Scientist: The target is the DUF4178 domain-containing protein from Candidatus Uhrbacteria: MTISEVVEALQNDQAIVVGDTTFQPRGFDAVRLETNETIYWAVAKSGNWLSIDPEADEIIMFEDIDEELEPEDDTVVYGGQDYEFSYEGSATMKSEDGEDITLTFQEFESSTGYLIRLTDNENAGEKKVSVGSKLTEDELQMA

The starting minibinder is: MTEKERLKKIRPFFPLLERVVERSFKRQEKEGGELRLFEFELGGYYIKAPVDDETYENLKELTKKFLEKNQ

Modelled complex:
């Protein structure tokens, strides 16, 4: 599937297959970056989630972890690997009540292509640590 | 804002601009189109990249807002 096809499927509450695992969506949100670009977040019933950037031809499978990670000199250490700073920014999305939520994030990448995203929901005072990897289009299929 | 504080804000701004440039490059690979040279320098950091017209205007606005916020 193309990444645009994935967005269309998940936006319509349709399941997809990622590798050999069914991704059953239970949430889909548009996220407006401070760069005036829109990306999408889809959450599965399992709790794993996808960060989908059609314009960058990028899709990342994330899992939230129960860790507090703090960068040191633009580096996050996790699982015995160093993750180097990639970029940071802010974004907005709509709550279930239609109100704006402001998010800030920092992204780090390992030499083996794994990603850490630190996300701060300033409205709720909630911080989240997510670990993930990029997917390719041949890993993505209609359910 | 002190100069040290200003430099701390300048440094991460350039990777953010590079992400915007990367998206323009990905679009150009898929759709083609004409490119304009975008160039911006601040605090010893610089970016110089060909981008499409939409991205050029977006980068101009982002840098304008950054300068207004951090002067």
């Amino acid at each position: 599937m193309t990444i645009s096809e994935v967005v269309e499927a998940l936006q319509n509450d349709q399941a997809i297959v990622v590798g050999d695992t069914t991704f059953q969506p239970r949430g889909f949100d548009a996220v407006r970056l401070e760069t005036n670009e829109t990306i999408y977040w889809a959450v599965a019933k399992s709790g794993n989630w996808l960060s989908i950037d059609p314009e960058a031809d990028e899709i990342i499978m994330f899992e939230d972890i129960d860790e507090e990670l703090e960068p040191e000199d633009d580096t996050v250490v996790y699982g015995g690997q160093d993750y180097e700073f990639s970029y940071e920014g802010s974004a907005t999305m709509k709550s279930e009540d239609g109100e704006d939520i402001t998010l800030t994030f920092q992204e780090f990448e390992s030499s083996t292509g794994y990603l850490i995203r630190l996300t701060d929901n300033e409205n709720a005072g909630e911080k989240k640590v997510s670990v993930g990897s990029k997917l390719t289009e041949d890993e993505l299929q209609m359910a | 804002m002190t100069e040290k504080e200003r430099l701390k804000k300048i440094r991460p701004f350039f990777p953010l601009l590079e992400r915007v440039v990367e998206r323009s490059f990905k679009r150009q690979e898929k759709e083609g189109g004409e490119l304009r040279l975008f160039e911006f320098e601040l605090g010893g950091y610089y970016i110089k990249a060909p981008v499409d017209d939409e991205t050029y205007e977006n980068l101009k606005e982002l840098t304008k807002k950054f300068l207004e916020k951090n002067q």

All structures and binding effects here are computed, not measured.

Would histidine in place of the binder's Arg23 tighten or loosen the grip on the target?

Colleague: Loosen it, the predictions say. On the binder's first helix, Arg23 forms salt bridges with the target's Glu37 and Asp53. Histidine, shorter and mostly neutral, hydrogen-bonds to Glu37 but makes neither bridge. The starting design remains the incumbent.

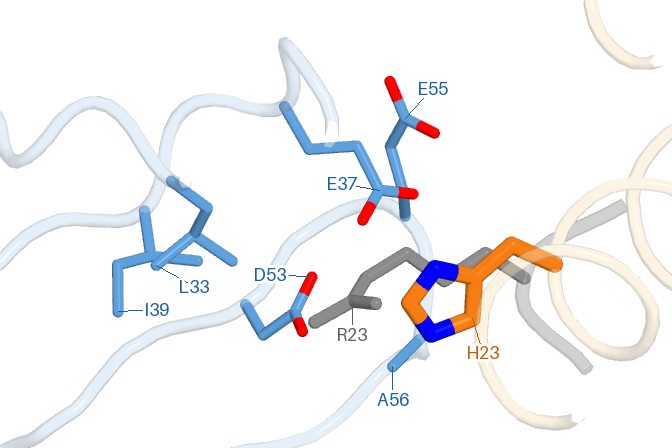
Histidine in place of Arg23 near Glu37 and Asp53, with the old side chain gray, the new orange and target residues blue. Only one of the repeated predictions is pictured each time, with dashes for its possible hydrogen bonds; the description keeps to bonds found in a majority of the models.

Scientist: With tyrosine in place of Pro12, alanine in place of Pro15 and lysine in place of Arg27, is binding tightened or loosened?

Colleague: Greatly tightened, as modelled, so this mutant becomes the incumbent. Tyr12 keeps proline's contacts with the target's Phe85 and Glu88 and adds a hydrogen bond to Asp74. Ala15 still rests against the target's Tyr87, while Lys27 gives up a salt bridge to Glu55. Removing prolines may also steady the first helix, but no single swap can take the credit.

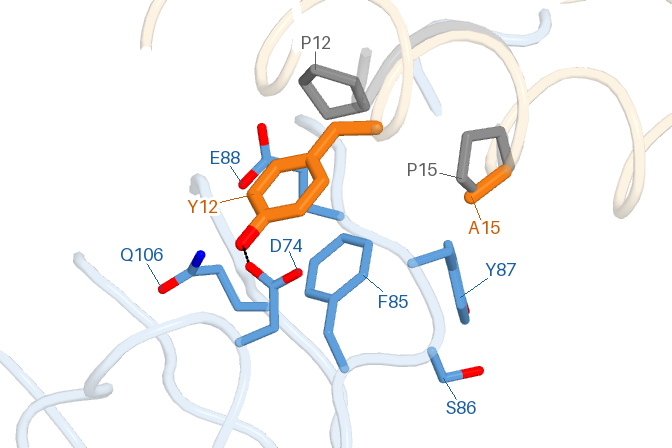
Tyr12 and Ala15 near the target's Asp74, Phe85, Tyr87 and Glu88.

Scientist: Is it true that tyrosine in place of Arg23 would leave binding unaffected?

Colleague: No, predicted binding drops sharply, and the complex has no reliable placement. A neutral ring presumably cannot replace arginine's charge between the target's Glu37 and Asp53.

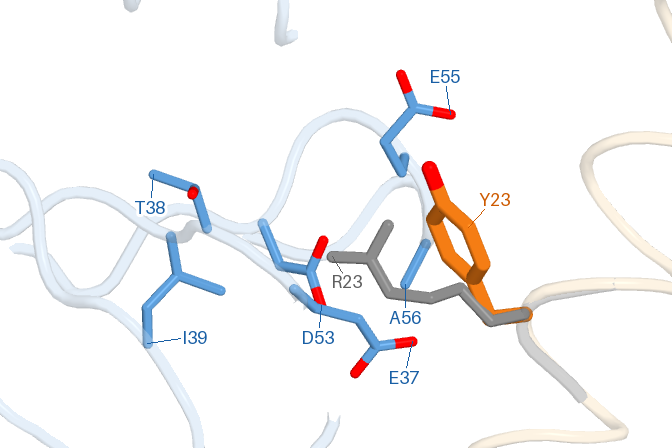
Tyrosine in place of Arg23, overlaid on the earlier pose near the target's Glu37 and Asp53.

Scientist: Are glutamine in place of Tyr12, histidine in place of Arg19 and glutamine in place of Arg23 together harmful or helpful?

Colleague: Very harmful, by prediction, leaving the docking uncertain. The mutant removes a ring that lay against the target's Phe85 and arginines that paired with its Glu58, Glu37 and Asp53. The blame cannot be divided from this mutant alone.

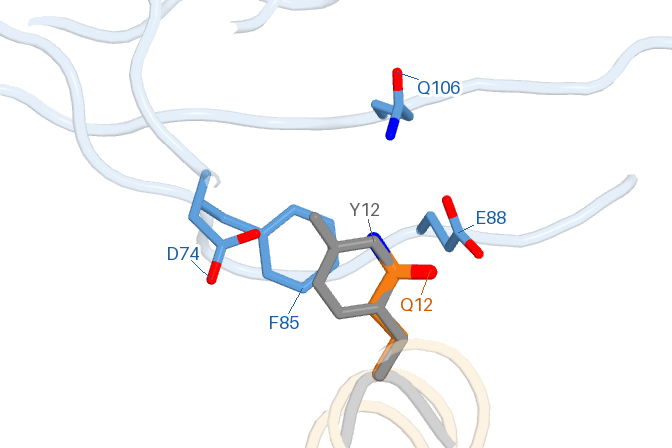
Glutamine in place of Tyr12, overlaid on the earlier pose near the target's Asp74 and Phe85.

Scientist: Is binding preserved with leucine in place of Arg19?

Colleague: No, it is predicted to fall steeply, with no trustworthy arrangement. Arg19, on the first helix, bridges to the target's Glu58 and hydrogen-bonds to its Tyr87. Leucine can do neither, suggesting this spot needs a polar group.

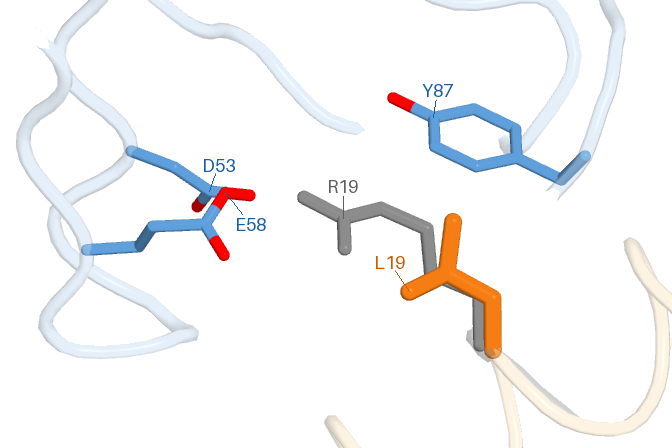
Leucine in place of Arg19 near the target's Glu58 and Tyr87.

Scientist: With isoleucine in place of Tyr12, threonine in place of Leu16 and lysine in place of Arg23, how does the mutant compare with the incumbent?

Colleague: It is expected to bind far worse. Ile12 loses the hydrogen bond to the target's Asp74. Thr16 trades packing against the target's Glu34 and Thr35 for a hydrogen bond to Glu88's backbone, and the binder's Ala15 leaves Tyr87. Lys23 keeps both salt bridges, so the trouble may lie with the other swaps.

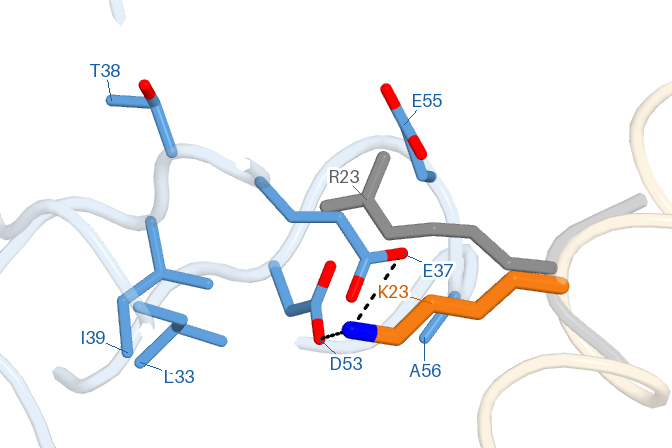
Lysine in place of Arg23 near the target's Glu37, Asp53 and Glu55.

Scientist: Would histidine in place of Lys4, tryptophan in place of Arg23 and glutamate in place of Lys30 tighten or loosen the grip?

Colleague: Loosen it greatly, in the prediction, and no convincing complex emerges. Lys4 has no steady target contact, but Arg23's bridges become impossible, and Glu30 puts negative charge where lysine paired with the target's Asp57. Either change could hurt on so acidic a surface.

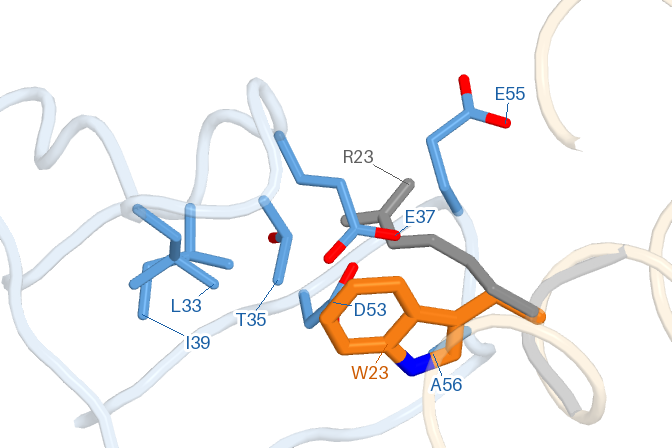
Tryptophan in place of Arg23, overlaid on the earlier pose near the target's Glu37 and Asp53.

Scientist: With tyrosine in place of Asn58, is binding tightened or loosened?

Colleague: Much loosened, by the look of the prediction, with the binder's position unresolved. From the second helix, Asn58 hydrogen-bonds to the backbone of the target's Thr35. A large ring probably cannot fit that close approach.

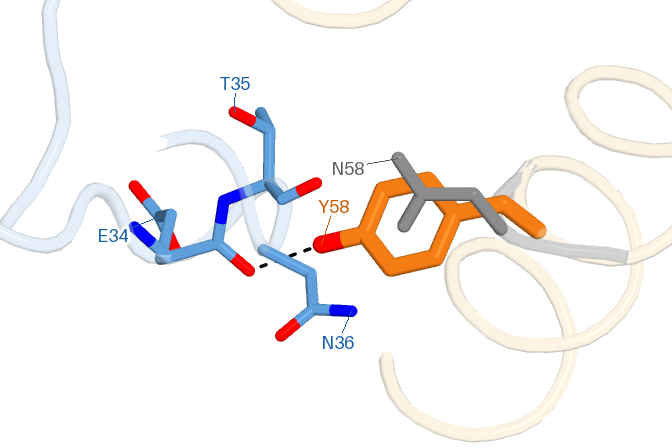
Tyrosine in place of Asn58 near the target's Thr35 and Asn36.

Scientist: Would tyrosine in place of Ala15 leave binding unaffected?

Colleague: No, computed binding drops. Tyrosine keeps alanine's contact with the target's Tyr87 and reaches Phe85 too, so the contacts don't explain the loss.

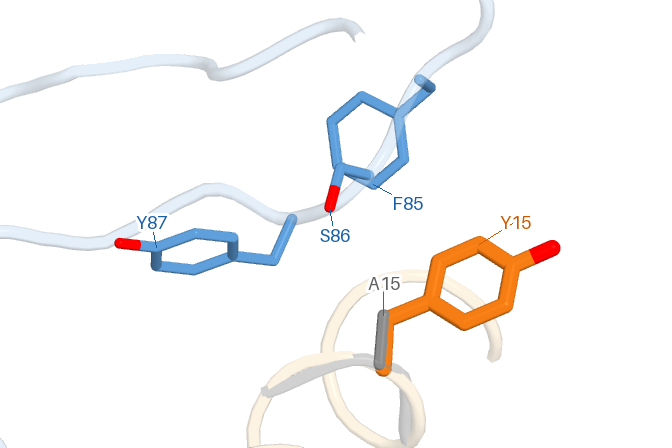
Tyrosine in place of Ala15 near the target's Phe85 and Tyr87.

Scientist: Are proline in place of Tyr12, isoleucine in place of Ala15 and tyrosine in place of Ser24 harmful or helpful?

Colleague: Harmful, the predictions suggest. Pro12 loses the target's Asp74, Ile15 adds contact with Phe85, and position 24 stays clear of the target. The binder's Asn58 gains a hydrogen bond, but its Arg19 and Lys30 lose their salt bridges, perhaps because the first helix shifts.

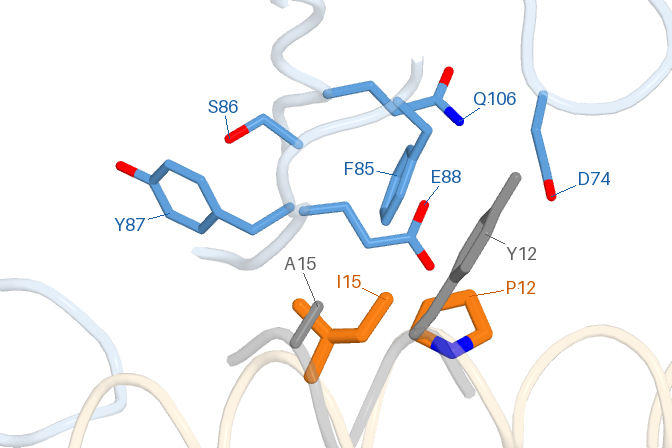
Pro12 and Ile15 near the target's Asp74, Phe85 and Tyr87.

Scientist: Is binding preserved with methionine in place of Leu16, valine in place of Asn58 and phenylalanine in place of Leu62?

Colleague: No, it is predicted to be much reduced, with no dependable docking. All three original residues meet the target's loop at Thr35. Valine cannot make Asn58's side-chain hydrogen bond and phenylalanine may crowd the loop, though neither effect is isolated.

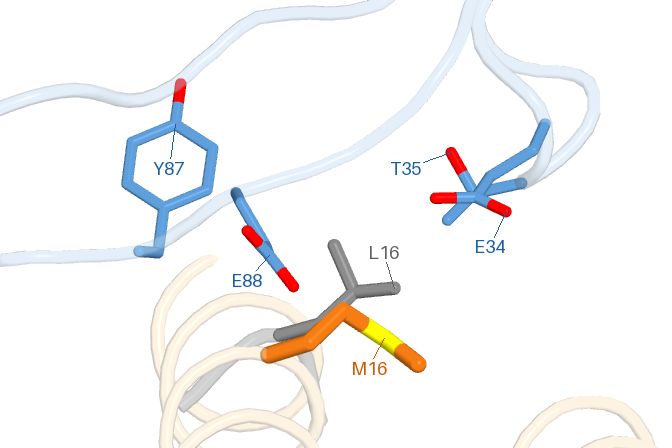
Methionine in place of Leu16 near the target's Glu34 and Thr35.

Scientist: With phenylalanine in place of Lys26, how does the mutant compare with the incumbent?

Colleague: Its modelled binding is worse. This first-helix position still touches the target's Ala56 and now also Asp57, but a greasy ring likely suits those acidic surroundings less than a positive charge.

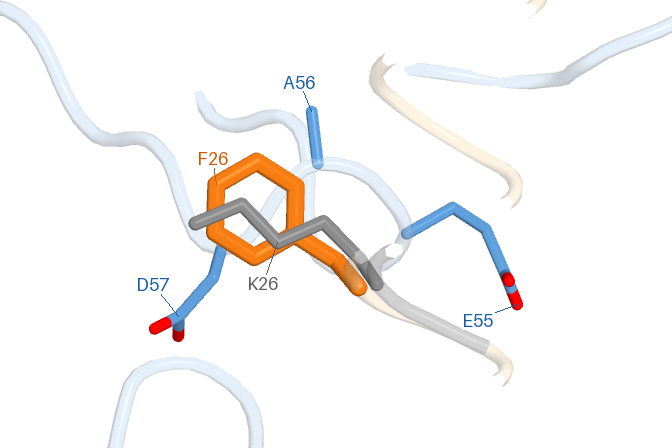
Phenylalanine in place of Lys26 near the target's Ala56 and Asp57.

Scientist: Would glycine in place of Leu16 tighten or loosen the grip?

Colleague: Loosen it, as computed. Leucine's packing against the target's Glu34 and Thr35 disappears, and glycine may also destabilize the first helix.

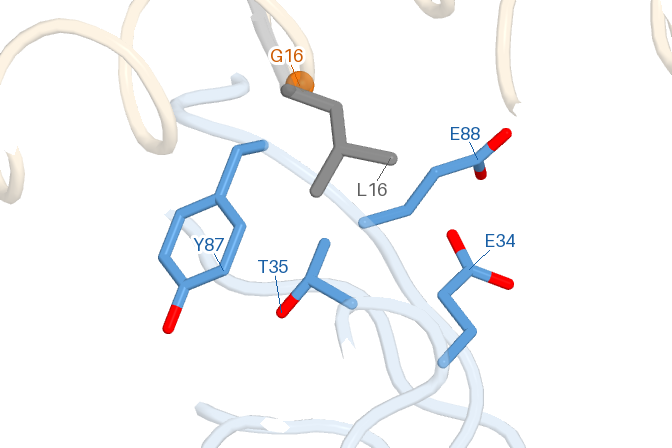
Glycine in place of Leu16 near the target's Glu34 and Thr35.

Scientist: With tyrosine in place of Lys4, arginine in place of Lys8 and glutamine in place of Asn58, is binding tightened or loosened?

Colleague: Loosened, by prediction. Tyr4 only grazes the target's Asp73, Arg8 loses lysine's salt bridge to Asp74, and Gln58 loses the hydrogen bond to Thr35's backbone. Similar chemistry apparently doesn't guarantee the same geometry.

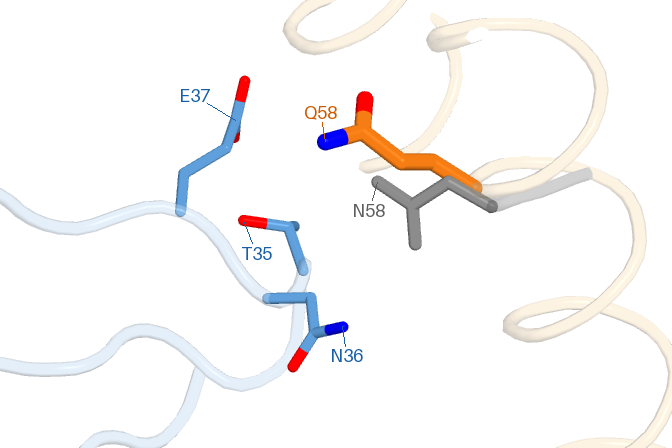
Glutamine in place of Asn58 near the target's Thr35 and Glu37.

Scientist: Would histidine in place of Arg19, on its own, leave binding unaffected?

Colleague: No, predicted binding rises, making this the incumbent. Histidine keeps the packing and hydrogen bond with the target's Tyr87. It drops the bridge to Glu58, which the binder's Lys26 takes over despite nearing the target's Lys134, and the binder's Leu16 now reaches Tyr87. Given leucine's result, hydrogen bonding seems to matter more here than charge.

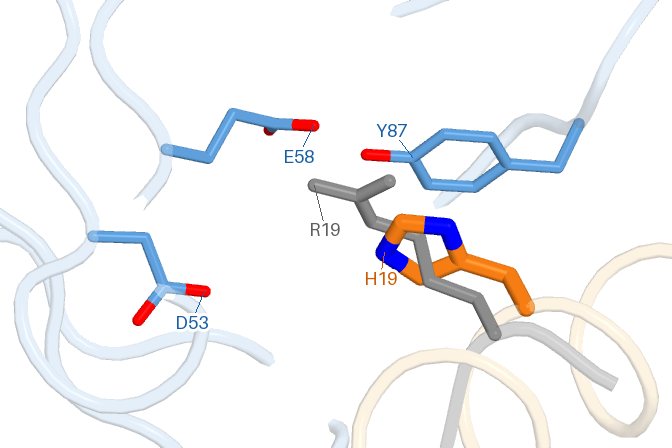
Histidine in place of Arg19 near the target's Glu58 and Tyr87.

Scientist: Is serine in place of Val20 harmful or helpful?

Colleague: Helpful, according to the predictions, and it becomes the incumbent. Valine leans on the target's Thr35 from the first helix, whereas serine hydrogen-bonds to Glu37. The binder's Arg23 and Asn58 gain packing against the target's Asp53 and Asn36, respectively, so a small polar group may allow a closer fit.

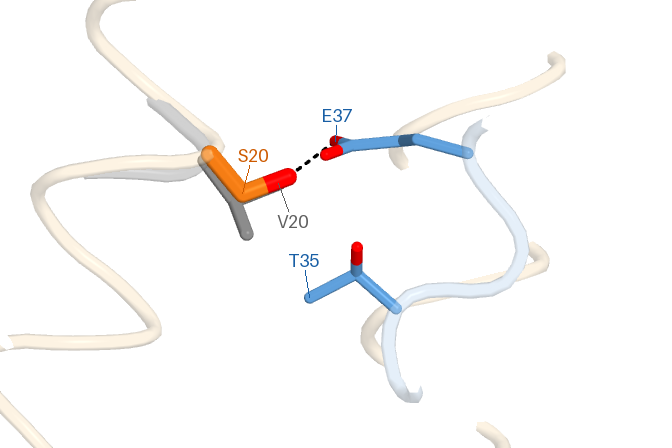
Serine in place of Val20 near the target's Thr35 and Glu37.

Scientist: Is binding preserved with leucine in place of Ile47?

Colleague: Yes, essentially preserved in the prediction, and the incumbent stays. Neither side chain makes steady target contact from this binder strand.

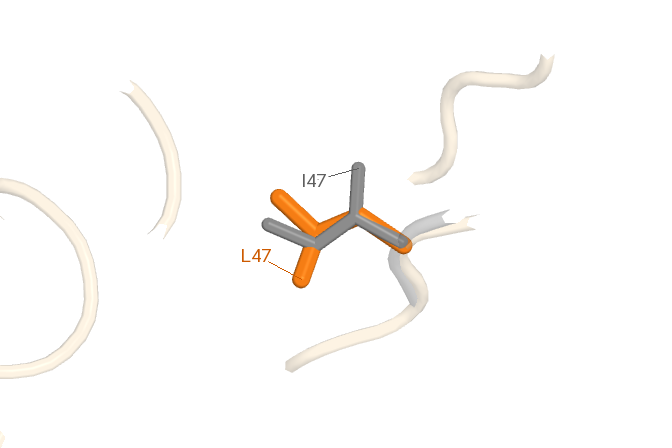
Leucine in place of Ile47, with no target residue close enough to draw.

Scientist: Which design comes out best?

Colleague: The one carrying Tyr12, Ala15, His19, Ser20 and Lys27. It has a confidently modelled interface and is predicted to bind far better than the start: MTEKERLKKIRYFFALLEHSVERSFKKQEKEGGELRLFEFELGGYYIKAPVDDETYENLKELTKKFLEKNQ

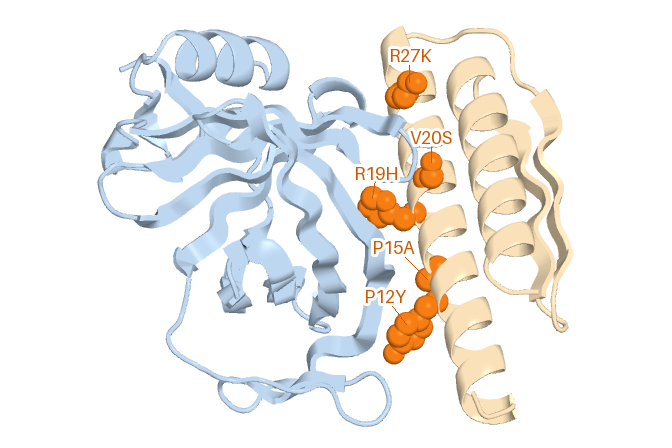
The final complex, with the target pale blue, the binder pale orange and changed side chains as orange spheres.

Scientist: What does this target want from a binder?

Colleague: The predictions favor a first helix that answers two kinds of surface. Around the target's Phe85 and Tyr87, they prefer tyrosine at binder position 12, which also reaches Asp74, small alanine at 15, leucine at 16 and hydrogen-bonding histidine at 19. Along the target's acidic patch of Glu37, Asp53, Glu55, Asp57 and Glu58, they favor serine at 20, arginine at 23 and lysines at 26 and 30, though the evidence for 12 and 30 comes from combined swaps. On the second helix, asparagine at 58 suits the target's Thr35 backbone.

They argue against losing the positive charge at 23 or 26, bulky rings at 15 or 58, glycine at 16 and a purely greasy side chain at 19.